# Fitting a minibinder to a histidine kinase

The binder covers a patch of β-sheet and adjoining loops on a histidine kinase from Actinomycetota. Small alanine side chains lie here among charged ones, and backbone groups offer hydrogen bonds.

The target sequence, possibly a single domain of the protein: MLTDRGLDAAVSGLAERCPVPVAVDIDVDPRPPGAIETAAYYVVAESLTNVGKHAGARSAAVEIHRDGPQLSIEVRDDGHGGASRTPGSGLEGLAQRVEALDGSLTIASPPGGPTIVRAELPCAS

The starting binder, a helical protein of 65 residues: SYFRDLTEEQRARVYAAIREYDSTLYEFLMVFKRLRKEGNSPEEAFEKALEELRERYEERKRAAQ

Predicted structure:
């Protein structure tokens, strides 16, 4: 899926499997390197898995945008935060892998919400 | 979605409206995207989308009475 059709198709598939509605906005032209696409895919996959665990979350949004040499990934929900702030082992492991690609991953889930997972990945050498 | 195009102040207003009008982020984004495709400016689409969430909420309240 990812190698053949890129992030748009792969992420749309993830959104379809999510138990809540997910708005998707992807603009990644030119196409990112394969390792960067793979990292972005797993950030979204893990984040959407976690949305179902967030108190009061009834929908989510995924935005992936390439801005020159930088790929930005953001997954946010409309839940109430706070109760879902326990670090997930999956996202922690992904943070390490994202950092190994010279990127960053942050998670914000203040009391009252929202929960936001944001990653930045370099797309140029 | 077009959420990235909103200011931080506008984003805060979206979450407040979602709570007030018993709506979702998804509902807002779908309305906003439609209004943008219909040719409304970002500012017009934003304000109209919030008004549409309010109108849907009021209609649901009336129907529940």
């Amino acid at each position: 899926m990812l190698t053949d059709r890129g992030l748009d198709a792969a992420v749309s598939g993830l959104a379809e499997r999510c138990p809540v509605p997910v708005a998707v906005d992807i603009d990644v032209d030119p196409r990112p390197p394969g390792a960067i696409e793979t990292a972005a895919y797993y950030v979204v996959a893990e984040s959407l898995t976690n949305v179902g665990k967030h108190a009061g979350a009834r929908s989510a949004a995924v935005e992936i945008h390439r801005d020159g040499p930088q790929l930005s990934i953001e997954v946010r929900d409309d839940g109430h935060g706070g109760a879902s702030r326990t670090p997930g082992s999956g996202l922690e492991g992904l943070a390490q892998r994202v950092e190994a690609l010279d990127g960053s991953l942050t998670i914000a889930s203040p009391p009252g919400g929202p929960t936001i997972v944001r990653a930045e990945l370099p797309c140029a050498s | 979605s077009y959420f990235r195009d909103l200011t931080e102040e506008q984003r805060a207003r979206v979450y407040a409206a979602i709570r007030e009008y018993d709506s979702t982020l998804y509902e807002f984004l779908m309305v906003f995207k439609r209004l943008r495709k219909e040719g409304n400016s970002p500012e017009e689409a934003f304000e109209k989308a919030l008004e549409e969430l309010r109108e849907r909420y009021e209609e649901r309240k009336r129907a529940a009475q």

All structures and binding effects described here come from computation, and none has been measured in a laboratory. Each design makes changes to the current lead, the best binder so far, and is compared with it.

## The first helix and its flanking loops

Q: In the binder's first helix, Arg11 sits close to target Arg76, another positive charge. What does Arg11Val do?

A: It is predicted to strengthen binding, and this design becomes the current lead. Val11 only grazes target Arg76, so relief of charge repulsion is the likely reason. Binder Ser1 and Tyr2 gain hydrogen bonds to target Asp25 and Val24, while binder Arg4 and Tyr15 lose theirs to target Glu63 and Arg76.

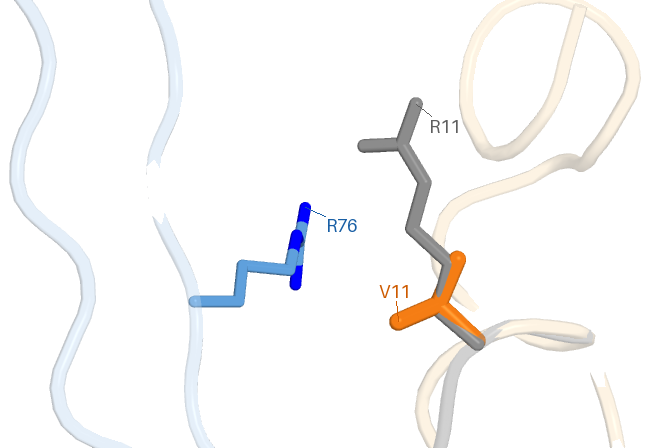
Arg11Val beside target Arg76, with the old side chain gray, the new one orange and the target blue. Throughout, dashed lines are the polar contacts of just the one model drawn; the text counts only contacts that most of the models share.

Q: Binder Phe3 lies against target Arg76 and makes a backbone hydrogen bond to Glu63. Binder Tyr15 contacts target Asp77, Asp78 and Pro114, and binder Asp22 forms a salt bridge with target Arg58. How does Phe3Leu + Tyr15Ile + Asp22Gln fare?

A: It is far inferior by the score, and the binder cannot be placed reliably. Removing two aromatic rings and a charge may cost too much, though their shares are unknown.

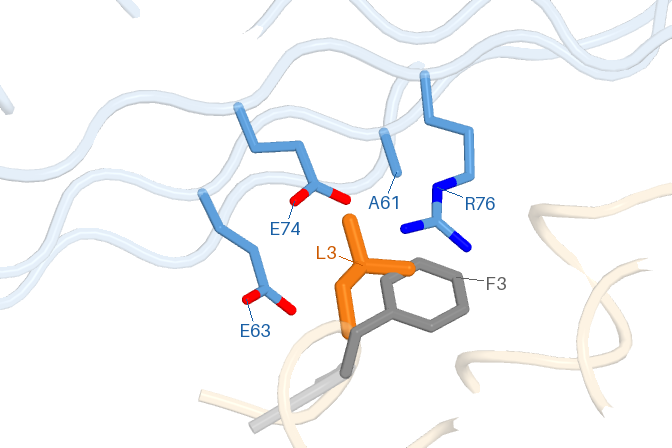
Phe3Leu with target Ala61, Glu63, Glu74 and Arg76.

Q: Binder loop residue Thr24 touches target Arg58. In the second helix, Leu25 rests on target Ala61, Arg76 and Asp78, and binder Met30 on target Ala23. What follows from Thr24His + Leu25Ile + Met30Phe?

A: The predicted effect is strongly negative, with no dependable bound arrangement. Isoleucine's branch near the backbone, or either new ring, may fit poorly against the sheet.

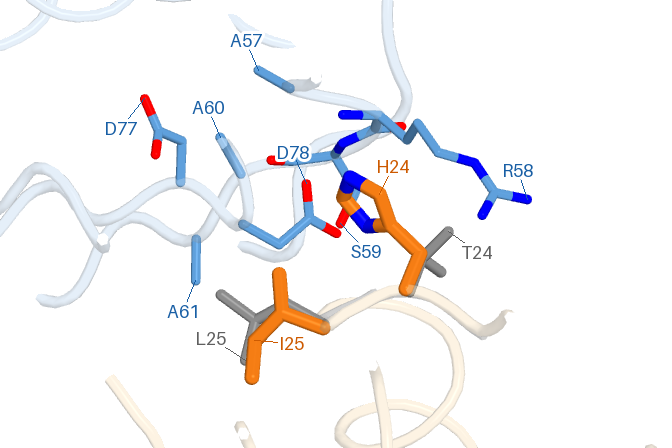
Leu25Ile and Thr24His, overlaid on the earlier pose, near target Arg58, Ser59, Ala61 and Asp78.

Q: Binder Arg4 touches target Glu63 and His65 and pairs with Asp67. Binder Arg19 hydrogen-bonds to target Gly112's backbone, and binder Thr24 meets target Arg58. What about Arg4Tyr + Arg19Tyr + Thr24Asn?

A: This design is predicted to weaken binding greatly. Tyr4 keeps only target His65, Tyr19 finds no lasting partner, and Asn24 shifts to target Ser59. Losing the arginines' polar contacts probably contributes.

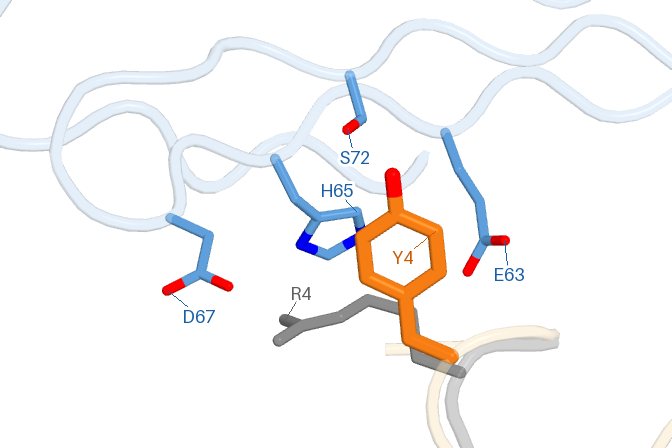
Arg4Tyr with target Glu63, His65 and Asp67.

Q: Binder Tyr2 lies along target Ala23 to Asp25. Binder Tyr2, Tyr15 and Arg19 hydrogen-bond to the target backbone at Val24, Asp77 and Gly112, respectively. How does Tyr2Phe + Tyr15Trp + Arg19Glu compare?

A: By the score, it is much inferior. The new rings still pack, but those hydrogen bonds vanish and Glu19 has no stable contact. Packing apparently cannot replace the polar links.

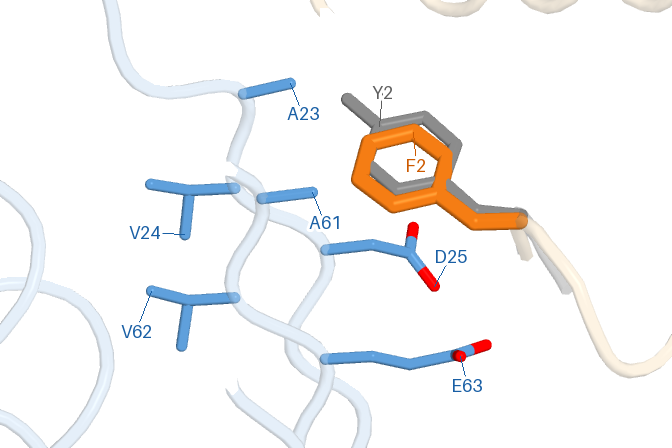
Tyr2Phe with target Ala23, Val24, Asp25 and Glu63.

## Across the face of the sheet

Q: Binder Val11 grazes target Arg76, and binder Asp22 pairs with target Arg58. In the second helix, Tyr26 covers target Pro21, Val22 and Ala23. What does Val11Trp + Asp22Glu + Tyr26His do?

A: The predicted effect is positive, and all three changes enter the current lead. Trp11 lies against target Arg76, Glu22 loses the salt bridge, and His26 keeps the tyrosine's contacts. Binder Tyr2 trades its bond to target Val24 for a backbone bond to Asp25. An indole suits an arginine neighbor and may explain the gain, but that change is not isolated.

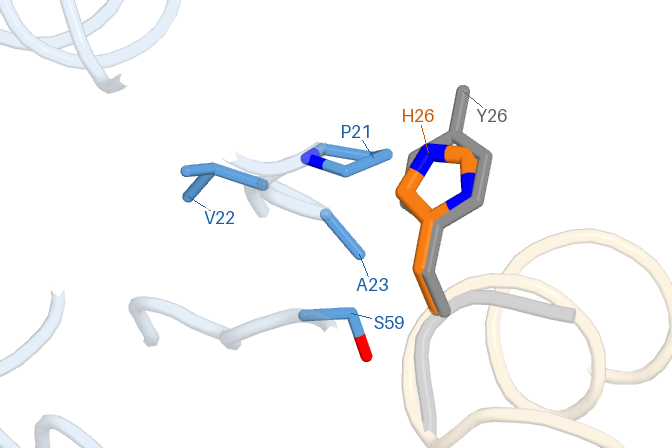
Tyr26His with target Pro21, Val22, Ala23 and Ser59.

Q: Binder Ser1 hydrogen-bonds to target Asp27 and Glu63. Binder Glu8 forms salt bridges with target Arg76 and Arg118, and binder Leu29 touches target Ala23. What is the effect of Ser1Leu + Glu8Tyr + Leu29Met?

A: Binding is predicted to weaken. Leu1 spreads over target Asp25, Asp27, Glu63 and His65 without hydrogen bonds, Tyr8 makes no lasting contact, and Met29 stays on target Ala23. The lost polar interactions probably outweigh the added packing.

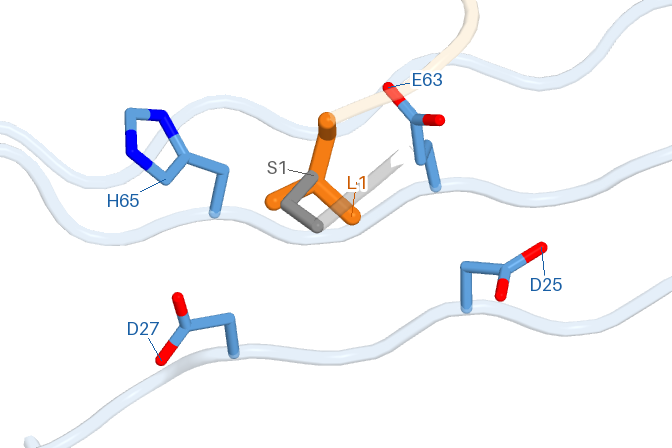
Ser1Leu with target Asp25, Asp27, Glu63 and His65.

Q: From the first helix, binder Tyr15 hydrogen-bonds to target Asp77's backbone and rests on Asp78 and Pro114. What happens with Tyr15Phe alone?

A: The design is inferior by the score. Phe15 keeps the packing but loses the hydrogen bond, which suggests that the hydroxyl matters. New bonds from binder Arg19 to target Gly79 and Gly112 do not make up the difference.

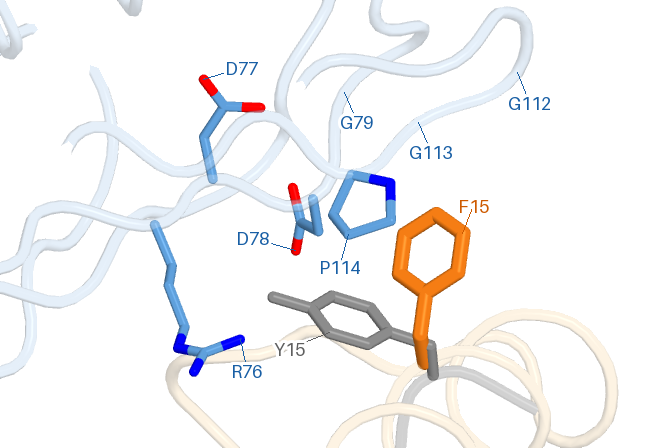
Tyr15Phe with target Asp77, Asp78 and Pro114.

Q: Binder Trp11 covers target Arg76, binder Leu25 nestles among target Ala60, Ala61 and Arg76 to Asp78, and binder His26 covers target Pro21 to Ala23. How does Trp11Gln + Leu25Ile + His26Leu fare?

A: It is predicted to weaken binding sharply, and no trustworthy complex emerges. Leu25Ile is suspect, having appeared in an earlier poor design, but losing either ring could also be responsible.

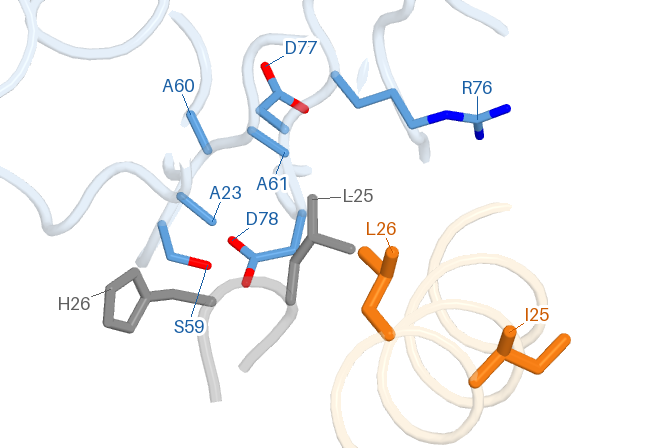
His26Leu and Leu25Ile, overlaid on the earlier pose, near target Ala23, Ser59, Ala61 and Asp78.

Q: Binder Ile18 touches target Asp78, binder Leu29 touches target Ala23, and binder Lys33 hydrogen-bonds to target Val24's backbone. What does Ile18Glu + Leu29Asp + Lys33Arg bring?

A: A large negative effect is predicted, and the binder's position becomes uncertain. Plausibly, Glu18 repels target Asp78, while Asp29 brings a charge onto a nonpolar spot.

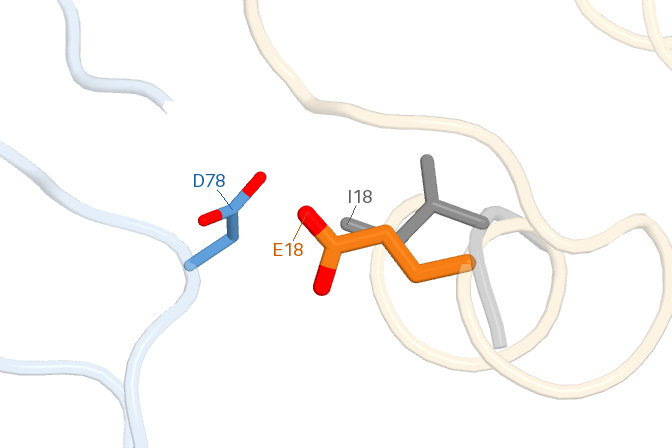
Ile18Glu, overlaid on the earlier pose, beside target Asp78.

Q: Binder Tyr2 and Phe3 make backbone hydrogen bonds to target Asp25, with the phenyl ring over target Ala23 to Asp25 and Glu63. Binder Trp11 lies on target Arg76. What about Tyr2Asn + Phe3His + Trp11Asp?

A: The result is far inferior by the score. Asn2 bonds to target Asp25, His3 shifts to target Glu63, Glu74 and Arg76, and binder Asp11 forms a salt bridge with that arginine. These polar contacts must compete with water and probably cannot repay the lost aromatic packing.

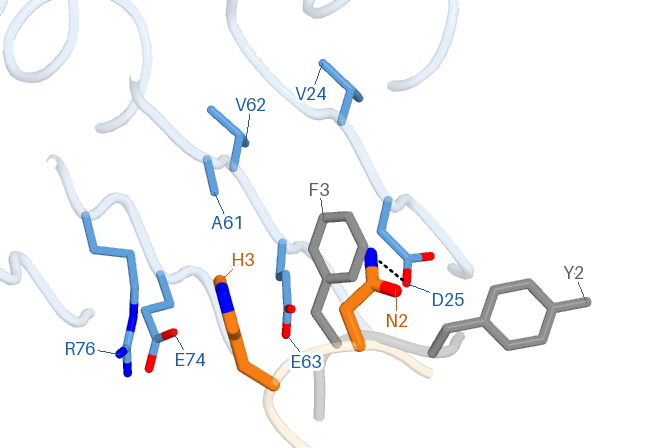
Phe3His and Tyr2Asn with target Asp25, Glu63, Glu74 and Arg76.

## Around the start of the second helix

Q: Through their backbones, binder Tyr2 bonds to target Asp25, binder Ser23 to target Arg58, and binder Leu25 to target Ser59 and Asp78. How does Tyr2Phe + Ser23Ile + Leu25Phe compare?

A: Predicted binding weakens greatly. Phe2 keeps its bond, but Ile23 merely brushes target Arg58, and Phe25 loses the bond to target Asp78. Bulkier side chains may push this stretch of backbone out of position.

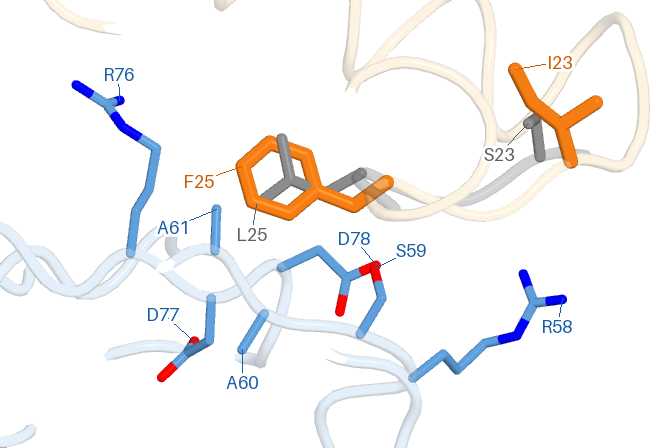
Leu25Phe and Ser23Ile with target Arg58, Ser59, Ala61 and Asp78.

Q: Binder Ser23, in the loop before this helix, bonds to target Arg58 through its backbone. What does Ser23Ala do alone?

A: The predicted effect is about neutral, so the current lead stays. Ala23 makes the same backbone bond, suggesting that the serine hydroxyl is dispensable.

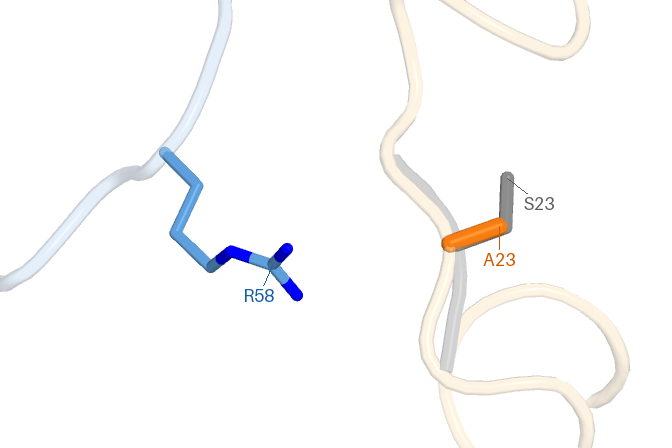
Ser23Ala beside target Arg58.

Q: Binder Phe3 covers target Ala23 to Asp25, binder Arg4 bonds to target His65, and binder Leu25 sits among target Ala60, Ala61 and Arg76 to Asp78. What follows from Phe3Val + Arg4Lys + Leu25Lys?

A: This design is much inferior by the score and has no reliable docked position. Burying Lys25 near target Arg76 is a likely cost, as is removing the phenyl ring.

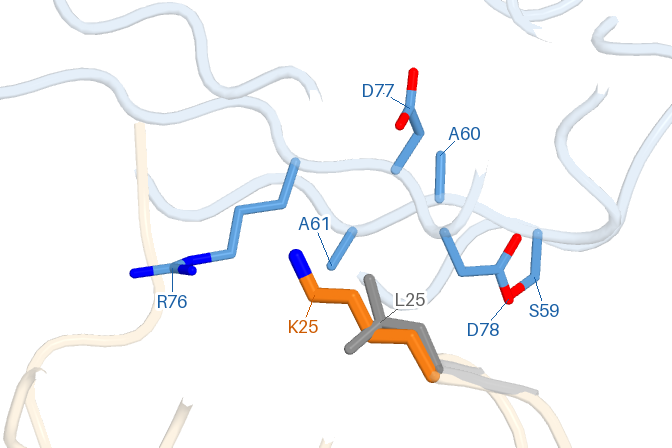
Leu25Lys, overlaid on the earlier pose, near target Ala61, Arg76 and Asp78.

Q: Binder Leu25 combines that packing with backbone hydrogen bonds to target Ser59 and Asp78. What happens with Leu25Thr alone?

A: The predicted effect is strongly negative. Thr25 preserves the backbone bonds but packs only against target Asp78, and binder Tyr15 loses its hold on target Asp77 and Asp78. Leucine's nonpolar reach therefore seems central to the fit.

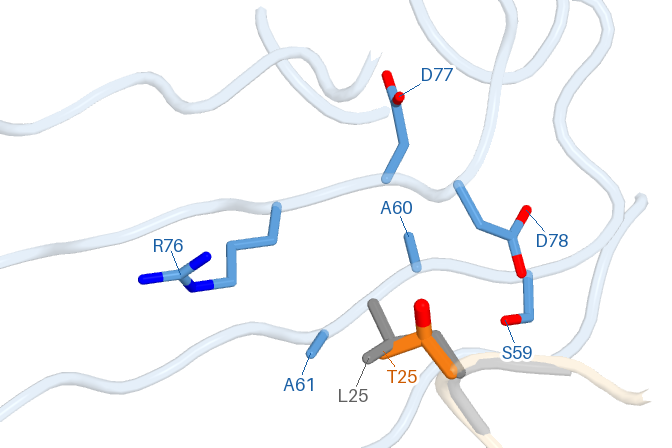
Leu25Thr with target Ser59, Ala60, Ala61, Arg76 and Asp78.

## The N-terminal loop and the helices

Q: Binder Lys33 hydrogen-bonds to target Val24's backbone. Binder Leu6, in the N-terminal loop, and Glu58, in the third helix, have no regular target partner. How does Leu6Ile + Lys33Arg + Glu58Leu fare?

A: It is superior by the score and becomes the current lead. Arg33 keeps the bond, while Ile6 and Leu58 still make no lasting contact. Binder Tyr15 gains a hydrogen bond to target Arg76, and binder Met30 settles on target Ala23. The changed residues' own contacts do not explain the gain.

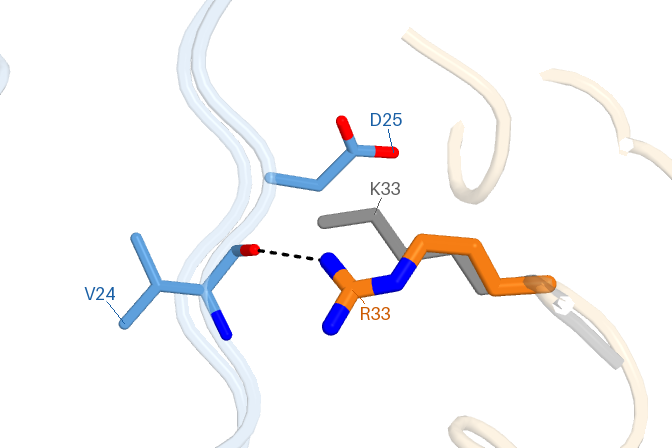
Lys33Arg with target Val24 and Asp25.

Q: Binder Ser1 touches target Asp27 and bonds to Glu63. Binder Tyr15 bonds to target Arg76 and Asp77, while binder Glu22 skims target Arg58. What does Ser1His + Tyr15Val + Glu22Ile do?

A: It is predicted to weaken binding severely, leaving the complex ill-defined. Valine lacks tyrosine's ring and hydroxyl, a plausible cause given Tyr15Phe, though the other changes may contribute.

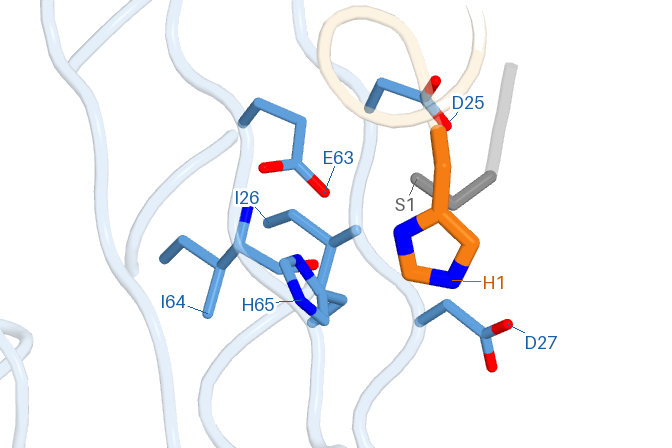
Ser1His, overlaid on the earlier pose, near target Asp25, Asp27, Glu63 and His65.

Q: Binder Arg4 engages target His65 and Asp67. Binder His26 covers target Pro21 to Ala23 and makes a backbone bond to Ser59, and binder Leu29 touches target Ala23. What about Arg4Glu + His26Ser + Leu29Ala?

A: By the score, it is far inferior. Glu4 loses the salt bridge and sits near the like charge of target Glu63. Ser26 keeps only target Pro21, and Ala29 hardly reaches target Ala23. Repulsion and lost packing probably combine.

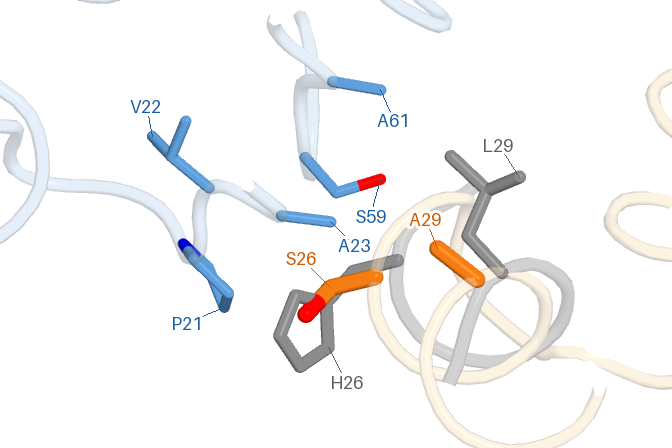
His26Ser and Leu29Ala with target Pro21, Val22, Ala23 and Ser59.

## The whole interface

The best design carries Leu6Ile + Arg11Trp + Asp22Glu + Tyr26His + Lys33Arg + Glu58Leu. It is far superior to the start by the score, and its interface is predicted with confidence.

Its sequence: SYFRDITEEQWARVYAAIREYESTLHEFLMVFRRLRKEGNSPEEAFEKALEELRERYLERKRAAQ

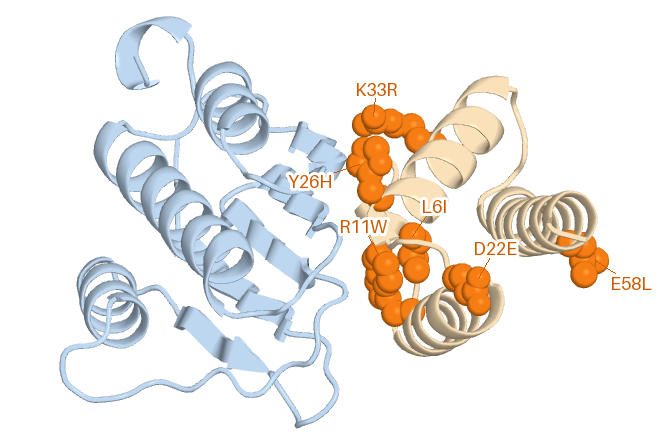
The final complex, with the target pale blue, the binder pale orange and side chains that differ from the start as orange spheres.

The predictions favor leucine at binder position 25, packed among target Ala60, Ala61 and Arg76 to Asp78, and tyrosine at binder position 15, with its hydroxyl reaching target Asp77's backbone. Single changes support both choices. They also favor removing the arginine at binder position 11, beside target Arg76, and accept serine or alanine at binder position 23.

Combined changes give less certain guidance. They favor binder Trp11 against target Arg76, and binder Phe3, His26 and Leu29 covering the target from Pro21 to Asp25. Around this packing, binder Arg4 and Glu8 complement target Asp67 and Arg118, while binder Ser1 and Arg33 supply hydrogen bonds.

The predictions argue against placing like charges together, putting charges at the binder's nonpolar positions 18, 25 and 29, crowding its backbone at positions 23 to 25, and trading aromatic packing for small polar side chains.